Side-chain swaps in a nanobody against a BrnT family toxin

The target is a bacterial BrnT family toxin: MTVKKLIWDGWNIEHIARHNVTKDEVEELCTYQPIVEKGYGGRIRLIGPTNSGRMLGIVLAPKSDKIYYVVTARPASRKERKAYEQKNTKI

The binder starts as this nanobody, numbered sequentially along its chain: DVQLVESGGGLVQPGGSLRLSCAYSGSIYNIYKMDWYRQAPGKERELVAGIGRSIYPGADSTNYADSVKGRFTISRDSAKNTVYLQMNSLKPEDTAVYYCNARVVRGGETYQYWGQGTQVTVSS

Predicted structure:
């Protein structure tokens, strides 16, 4: 998967702030080998760590080719953390 | 557990160059970032450069301390399980022990592993 751009607005920035997640943390996560899982309704889930080592789950909605709207972001669930580890990624 | 072995340190004159290597082995899956840190005598350890894989277009995601930007380059060779630090235009202020660091996801948590370090001395 390749992401050209994430779309941000006042609503989604405020929404993720309720989970103590920042726009910068979401952007960081994209630079640290997040795993990609398909969600329902054409949505995509990213799971991975941030600079601080915080594990997040991100939900994206497709808007156009390789451009996604950030629907939500929050600390990764136990299931999401397990899914990340099972991918056995290598740098 | 991850083992990190640094090499390539040494004595060099100001303006010279060195290339450091960090070979990683062991439980190397789920390493998501590799960094170089350095520590000079009497100072705190500081980040020098880091590298991660990005899903944005382009090369790997890299970051640098302001003091080394434009002079140092971090790179990786995944086939050799090695991360490099190319250090150009070296200054006496770059004298330090250089440490490789790996950030790993294990048991749903993040951990850091460190090498033993390699000495870089920049002196006339």
């Amino acid at each position: 998967m390749t992401v050209k751009k994430l779309i941000w607005d006042g609503w989604n920035i405020e929404h993720i702030a309720r989970h103590n997640v920042t726009k910068d943390e979401v952007e960081e996560l994209c630079t640290y080998q997040p795993i990609v899982e398909k969600g329902y309704g054409g949505r995509i889930r990213l799971i991975g760590p941030t600079n601080s080592g915080r594990m997040l789950g991100i939900v994206l909605a497709p808007k156009s080719d390789k451009i996604y709207y950030v629907v939500t972001a929050r600390p990764a669930s136990r299931k999401e953390r397990k899914a990340y580890e099972q991918k056995n990624t290598k740098i | 557990d991850v083992q990190l072995v640094e090499s390539g340190g040494g004595l060099v004159q100001p303006g010279g160059s060195l290339r450091l290597s960090c070979a990683y082995s062991g439980s190397i899956y789920n390493i998501y970032k590799m960094d170089w840190y350095r520590q000079a005598p009497g100072k705190e350890r500081e980040l020098v450069a880091g590298i991660g894989r990005s899903i944005y277009p382009g090369a790997d995601s890299t970051n640098y301390a302001d003091s080394v930007k434009g002079r140092f380059t971090i790179s990786r060779d995944s086939a050799k399980n090695t991360v490099y630090l190319q250090m150009n235009s070296l200054k006496p202020e770059d004298t330090a022990v250089y440490y490789c660091n790996a950030r790993v996801v294990r048991g749903g948590e993040t951990y850091q592993y460190w090498g033993q370090g390699t000495q870089v001395t920049v002196s006339s």

Every structure and binding outcome below is a prediction from a modelled interface, and none has been measured.

Is the binder's P57T variant expected to keep, gain or lose binding? It is predicted to gain a great deal. In CDR2, P57 rests against target T2 and K4, whereas threonine only grazes T2. Binder Y56 now reaches target L6 and binder N30 settles against target E85, although some contacts with target K90 and I91 disappear. Since threonine itself touches so little, the gain may come from freeing the loop of proline's rigid ring. This design becomes the template, the running best on which further swaps are made.

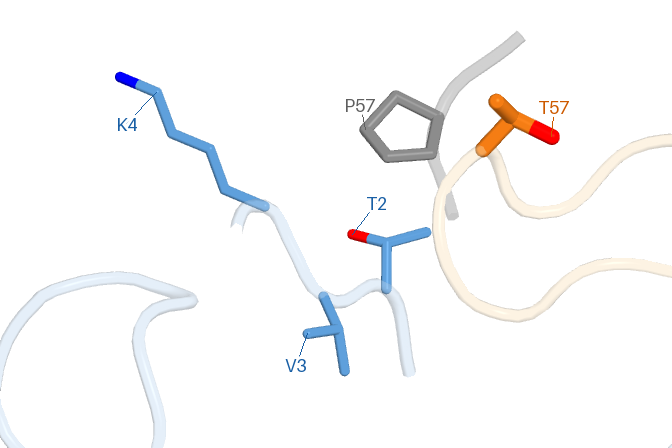
P57T is shown beside target T2, V3 and K4, with the old side chain gray, the new one orange and the target's residues blue. Only one of the repeated predictions is pictured each time, with dashes for its possible hydrogen bonds; the discussion ignores those that don't recur across predictions.

Would R106L be worth keeping for binding? No, predicted binding declines, and the template stands. Arginine and leucine at this CDR3 position each only brush target E85, so the contacts do not explain the loss. A positive charge near that glutamate may help at a distance.

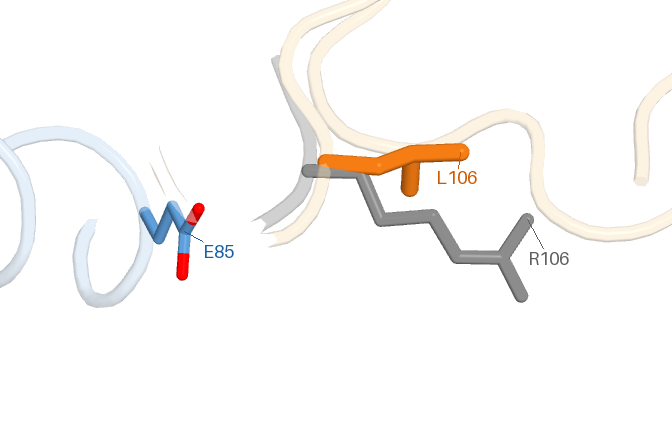
R106L is shown beside target E85.

How does S54N fare against the template? It fares far worse in the prediction and is dropped. S54 in CDR2 lies against target T31, but with asparagine the binder cannot be placed reliably, leaving no new contacts to compare. Perhaps the site has room only for a small side chain.

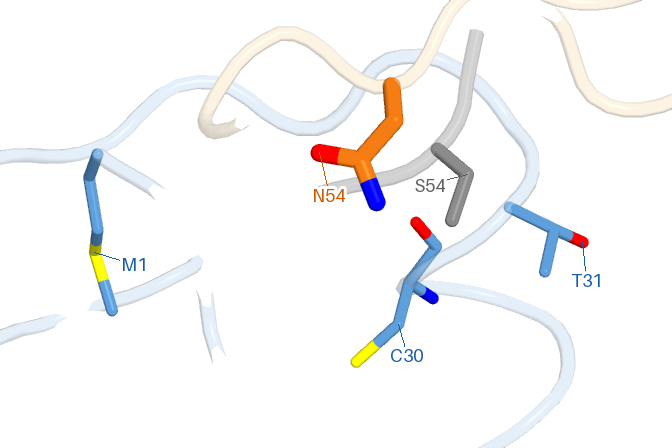
S54N is laid onto the earlier design's pose, near target M1, C30 and T31.

Is Y56Q a poorer binder than the template? Yes, it is predicted to be poorer. Y56 in CDR2 contacts target V3, L6, C30 and T31 and hydrogen-bonds to E27. Glutamine trades all this for a hydrogen bond to the backbone of target M1. The binder shifts, bringing its Y32 against target M55 and Y84 while its Y29 leaves target N88 and K90. A polar amide probably covers the largely nonpolar patch poorly, and tyrosine stays.

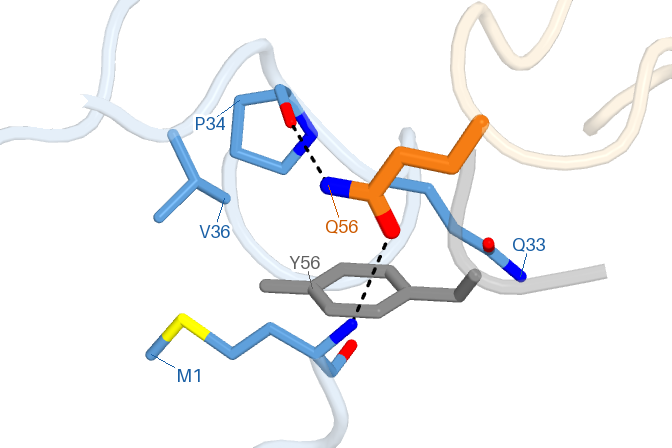
Y56Q is shown near target M1, Q33, P34 and V36, with the old binder laid onto the new pose.

Is K33M likely to hurt the interaction? Yes, it is expected to hurt badly, so lysine stays. Either side chain at this CDR1 position leans on target Y32. Elsewhere, binder N30 loses its hydrogen bonds to the backbone of target E85 and T89, while binder E109 gains a salt bridge to target R81. Lysine's charged tip may help keep CDR1 in position, though its direct contact does not show how.

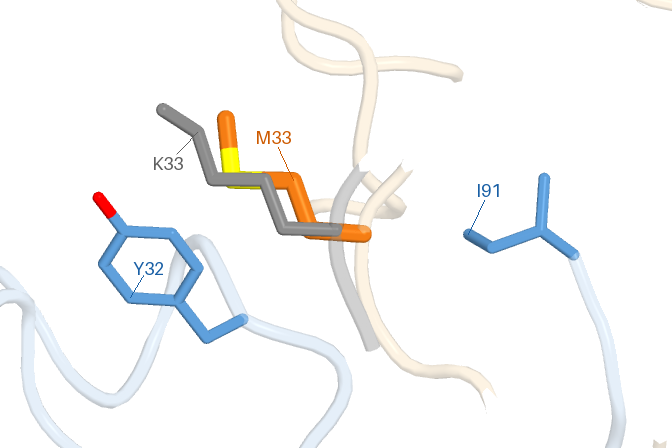
K33M is shown with target Y32 and I91.

Should the binder keep, gain or lose binding with Y32F? It is predicted to keep it, and the template is unchanged. Both rings at this CDR1 position sit against the target's own Y32 and P49, which suggests that the hydroxyl is dispensable. Added contacts elsewhere, including binder V105 with target P49, bring no clear benefit.

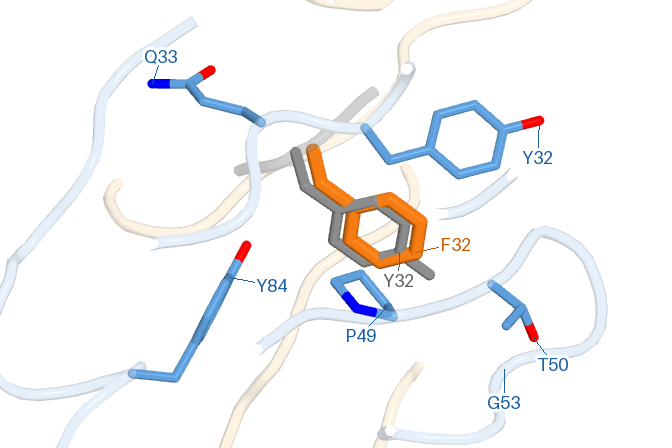
Binder swap Y32F is shown among target Y32, Q33, P49 and Y84.

If I55L were adopted, would it be worth keeping? Not especially, as computed binding barely changes. I55 in CDR2 nestles among target V3, C30, P34 and L46, and its backbone hydrogen-bonds to the backbones of V3 and C30. Leucine preserves all of this, so the pocket seems indifferent to where the side chain branches. The template retains isoleucine.

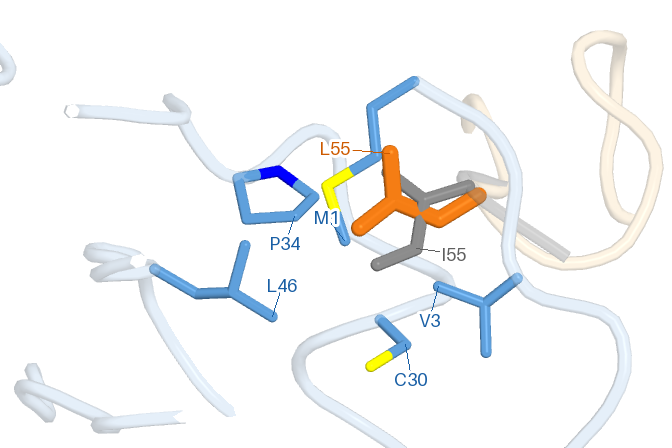
I55L is shown among target V3, C30, P34 and L46.

How does I55M compare with the template? It is predicted to fare about equally and is not carried forward. Methionine keeps the same pocket contacts and backbone bonds and also reaches target M1, while binder S54 loses touch with target T31. Together with leucine, this suggests that several nonpolar side chains of similar size can fill the pocket.

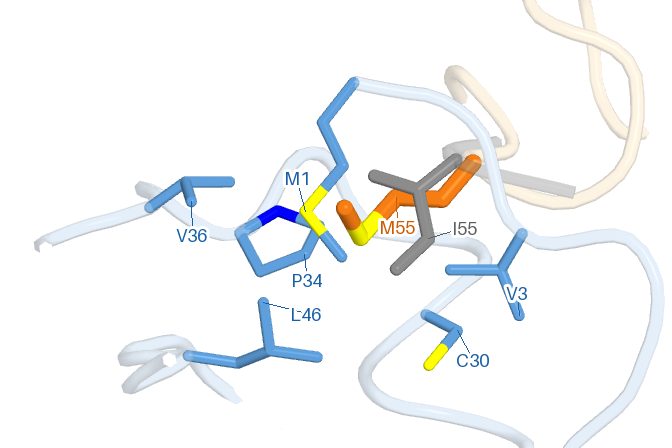
I55M is shown among target M1, V3, C30, P34 and L46.

Does R53Y make a poorer binder than the template? No, it is predicted to make a better one. R53 in CDR2 lies against target Q33 and forms backbone hydrogen bonds with T31 and Q33. Tyrosine retains only the Q33 interactions, and its flat ring may suit that surface better than a flexible, charged chain. The salt bridge from binder E109 to target R81 appears too, but it also appears in designs that do not improve, so it is a weak explanation. R53Y joins P57T in the template.

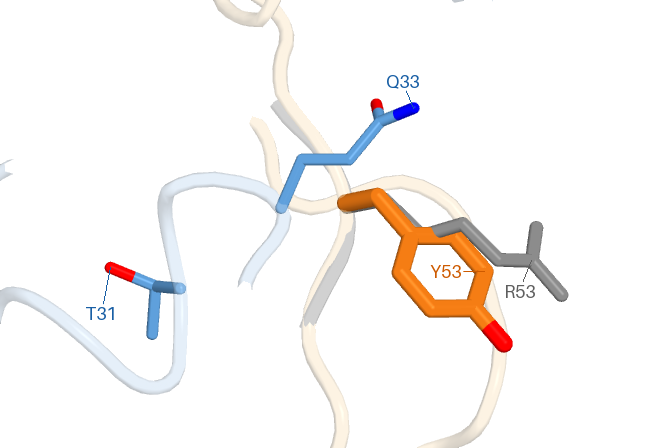
R53Y is shown beside target T31 and Q33.

Would N30R be expected to hurt the interaction? Yes, modelled binding weakens, and the swap is set aside. N30 in CDR1 hydrogen-bonds to the backbone of target E85 and to both the backbone and side chain of T89. Arginine still engages E85 but exchanges T89 for N88, while binder I28 and Y29 lose contact with target K90 and N88, respectively. The longer side chain seems to disturb the loop's fit along the target's C-terminal stretch.

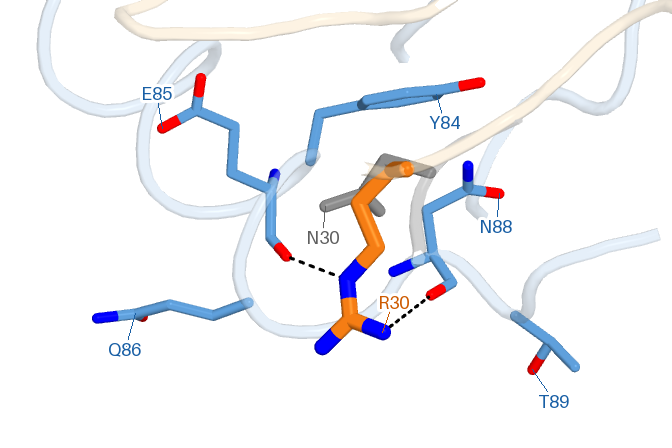
N30R is shown with target Y84, E85, N88 and T89.

Is the G52S design expected to keep, gain or lose binding? It is predicted to gain. Glycine at this CDR2 position hardly reaches target T31 and I91, whereas serine hydrogen-bonds to the backbone of target T31 and Q33. New hydrogen bonds also link binder I31 to target Q33 and binder S61 to target T31, though binder N30 loses its bond to the side chain of target T89. A small hydroxyl appears to fit the gap and satisfy backbone groups there. The template now carries G52S/R53Y/P57T.

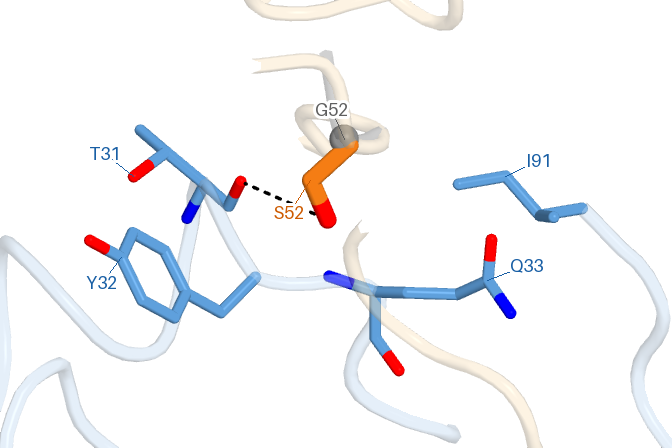
G52S is shown with target T31, Y32, Q33 and I91.

Is Y56L worth adopting for binding? Not particularly, since predicted binding hardly moves, and tyrosine stays. Leucine still contacts target V3 and C30 but gives up L6, T31 and the hydrogen bond to E27, and binder I55 loses its backbone bond to target V3. Set beside the earlier glutamine, this suggests that nonpolar cover of V3 and C30 matters more than the bond to E27.

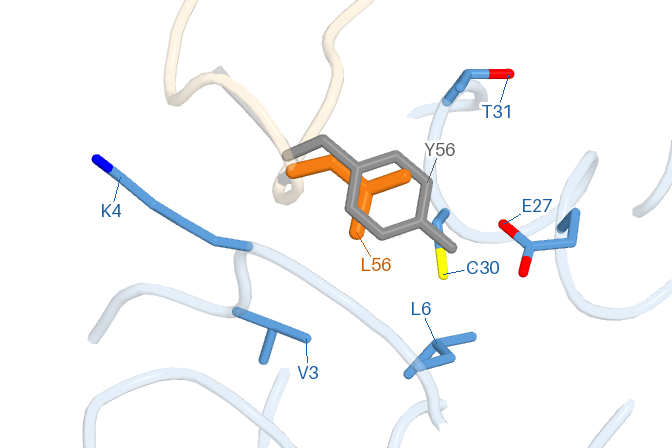
Y56L is shown among target V3, L6, E27, C30 and T31.

How does N30R fare now that the template contains S52? It fares about equally in the prediction and is not adopted. Arginine replaces asparagine's hydrogen bonds to the backbone of target E85 and T89 with a salt bridge to E85. Binder Y29 leaves target N88, binder Y32 leaves target Y32, and binder S52 loses its bond to target T31. The charge pair may offset these losses. The same swap can evidently fare differently on a slightly different template.

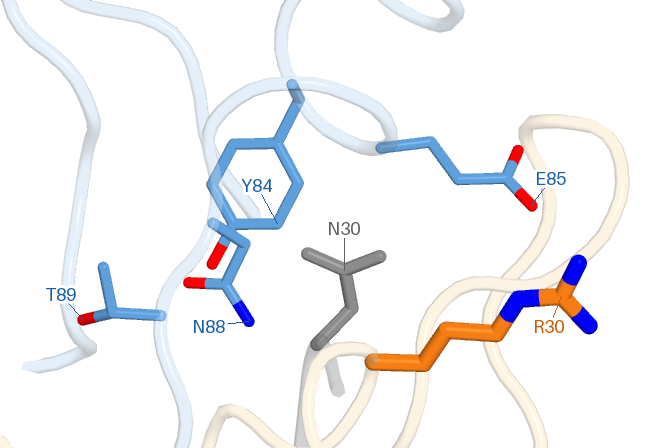
N30R is shown near target Y84, E85, N88 and T89.

Is the Y32N design a poorer binder than the template? Yes, it is predicted to be far poorer and is discarded. The binder's tyrosine rests on target Y32 and P49, while the asparagine variant yields no trustworthy model of the complex. Because phenylalanine is tolerated here, the likely cause is the loss of the broad aromatic surface.

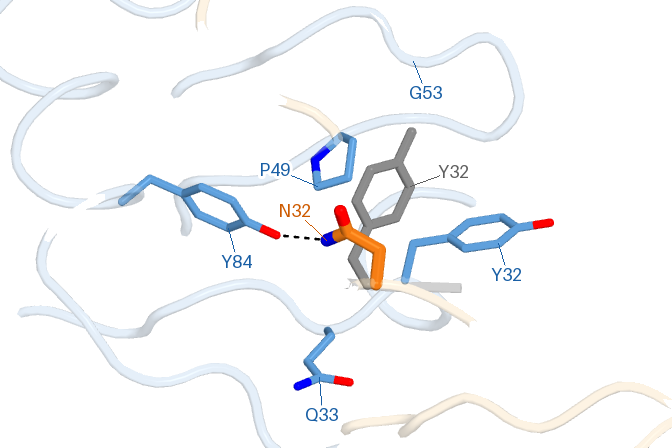
Binder swap Y32N is shown with target Y32, Q33, P49 and Y84.

Is Y29F likely to harm the interaction? No, it is expected to stay about the same, and the template keeps tyrosine. Either ring at this CDR1 position lies along target N88 and K90, with no contacts changing elsewhere. The hydroxyl apparently adds little.

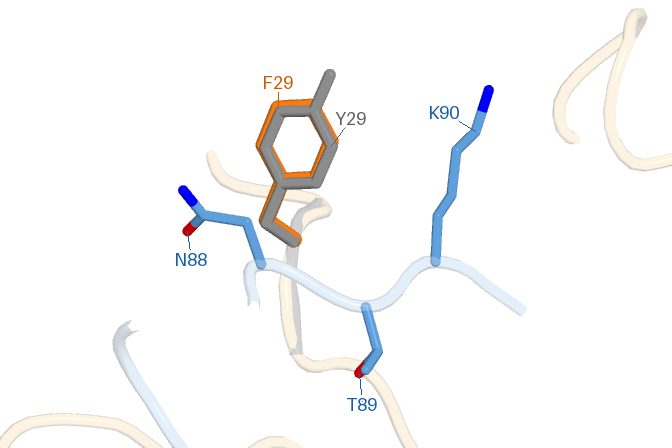
Y29F is shown beside target N88, T89 and K90.

Would S52K keep, gain or lose binding? It is predicted to lose binding, so serine stays. Lysine presses against target T31 and Y32 and hydrogen-bonds to the T31 side chain, but it forfeits serine's bonds to the backbone of T31 and Q33. Hydrogen bonds from binder S61 to target T31 and from binder G108 to target E85 also vanish. Lysine is probably too long for the space that serine fits.

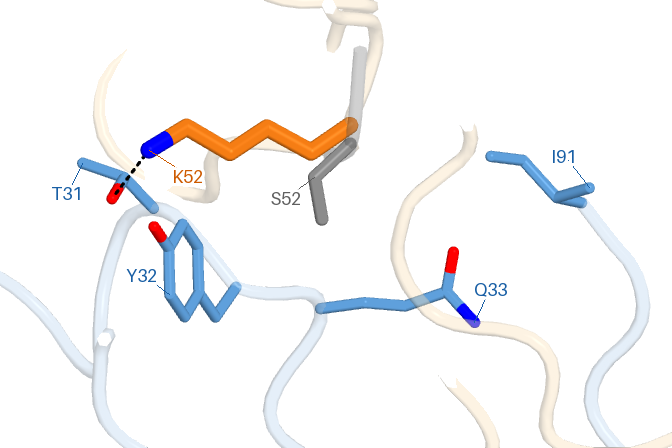
S52K is shown with target T31, Y32, Q33 and I91.

The best design overall is G52S/R53Y/P57T, which has a confidently modelled interface and is predicted to bind far better than the start: DVQLVESGGGLVQPGGSLRLSCAYSGSIYNIYKMDWYRQAPGKERELVAGISYSIYTGADSTNYADSVKGRFTISRDSAKNTVYLQMNSLKPEDTAVYYCNARVVRGGETYQYWGQGTQVTVSS

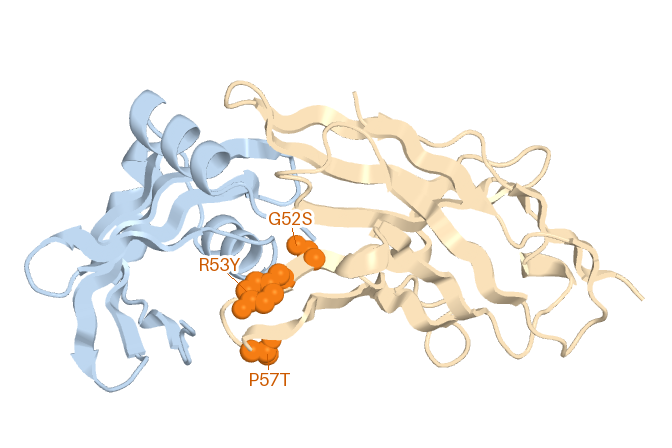
The whole final complex is shown with the target pale blue, the binder pale orange and the side chains that differ from the start as orange spheres.

Against this target, the predictions favor a CDR2 that hydrogen-bonds to the target's backbone from C30 to Q33 and covers the nonpolar patch beside it. On the binder, that means a small hydrogen-bonding serine at 52, tyrosine over arginine at 53, serine over asparagine at 54, and threonine over proline at 57, the largest single gain. Position 55 accepts isoleucine, leucine or methionine, and position 56 accepts tyrosine or leucine against target V3 and C30.

In CDR1, the predictions favor an aromatic ring at 32 and lysine at 33, and they accept either tyrosine or phenylalanine at 29. Asparagine is the safer choice at 30, where it holds the backbone of target E85 and T89. CDR3 contacts around target M55, R81, Y84 and E85 and framework contacts with target K90 and I91 complete the modelled interface, though the binder residues making them go untested. The swaps to avoid put a polar amide in place of the ring at 32 or 56, asparagine at 54 or lysine at 52, or replace the positive charge at 33 or 106 with a nonpolar side chain.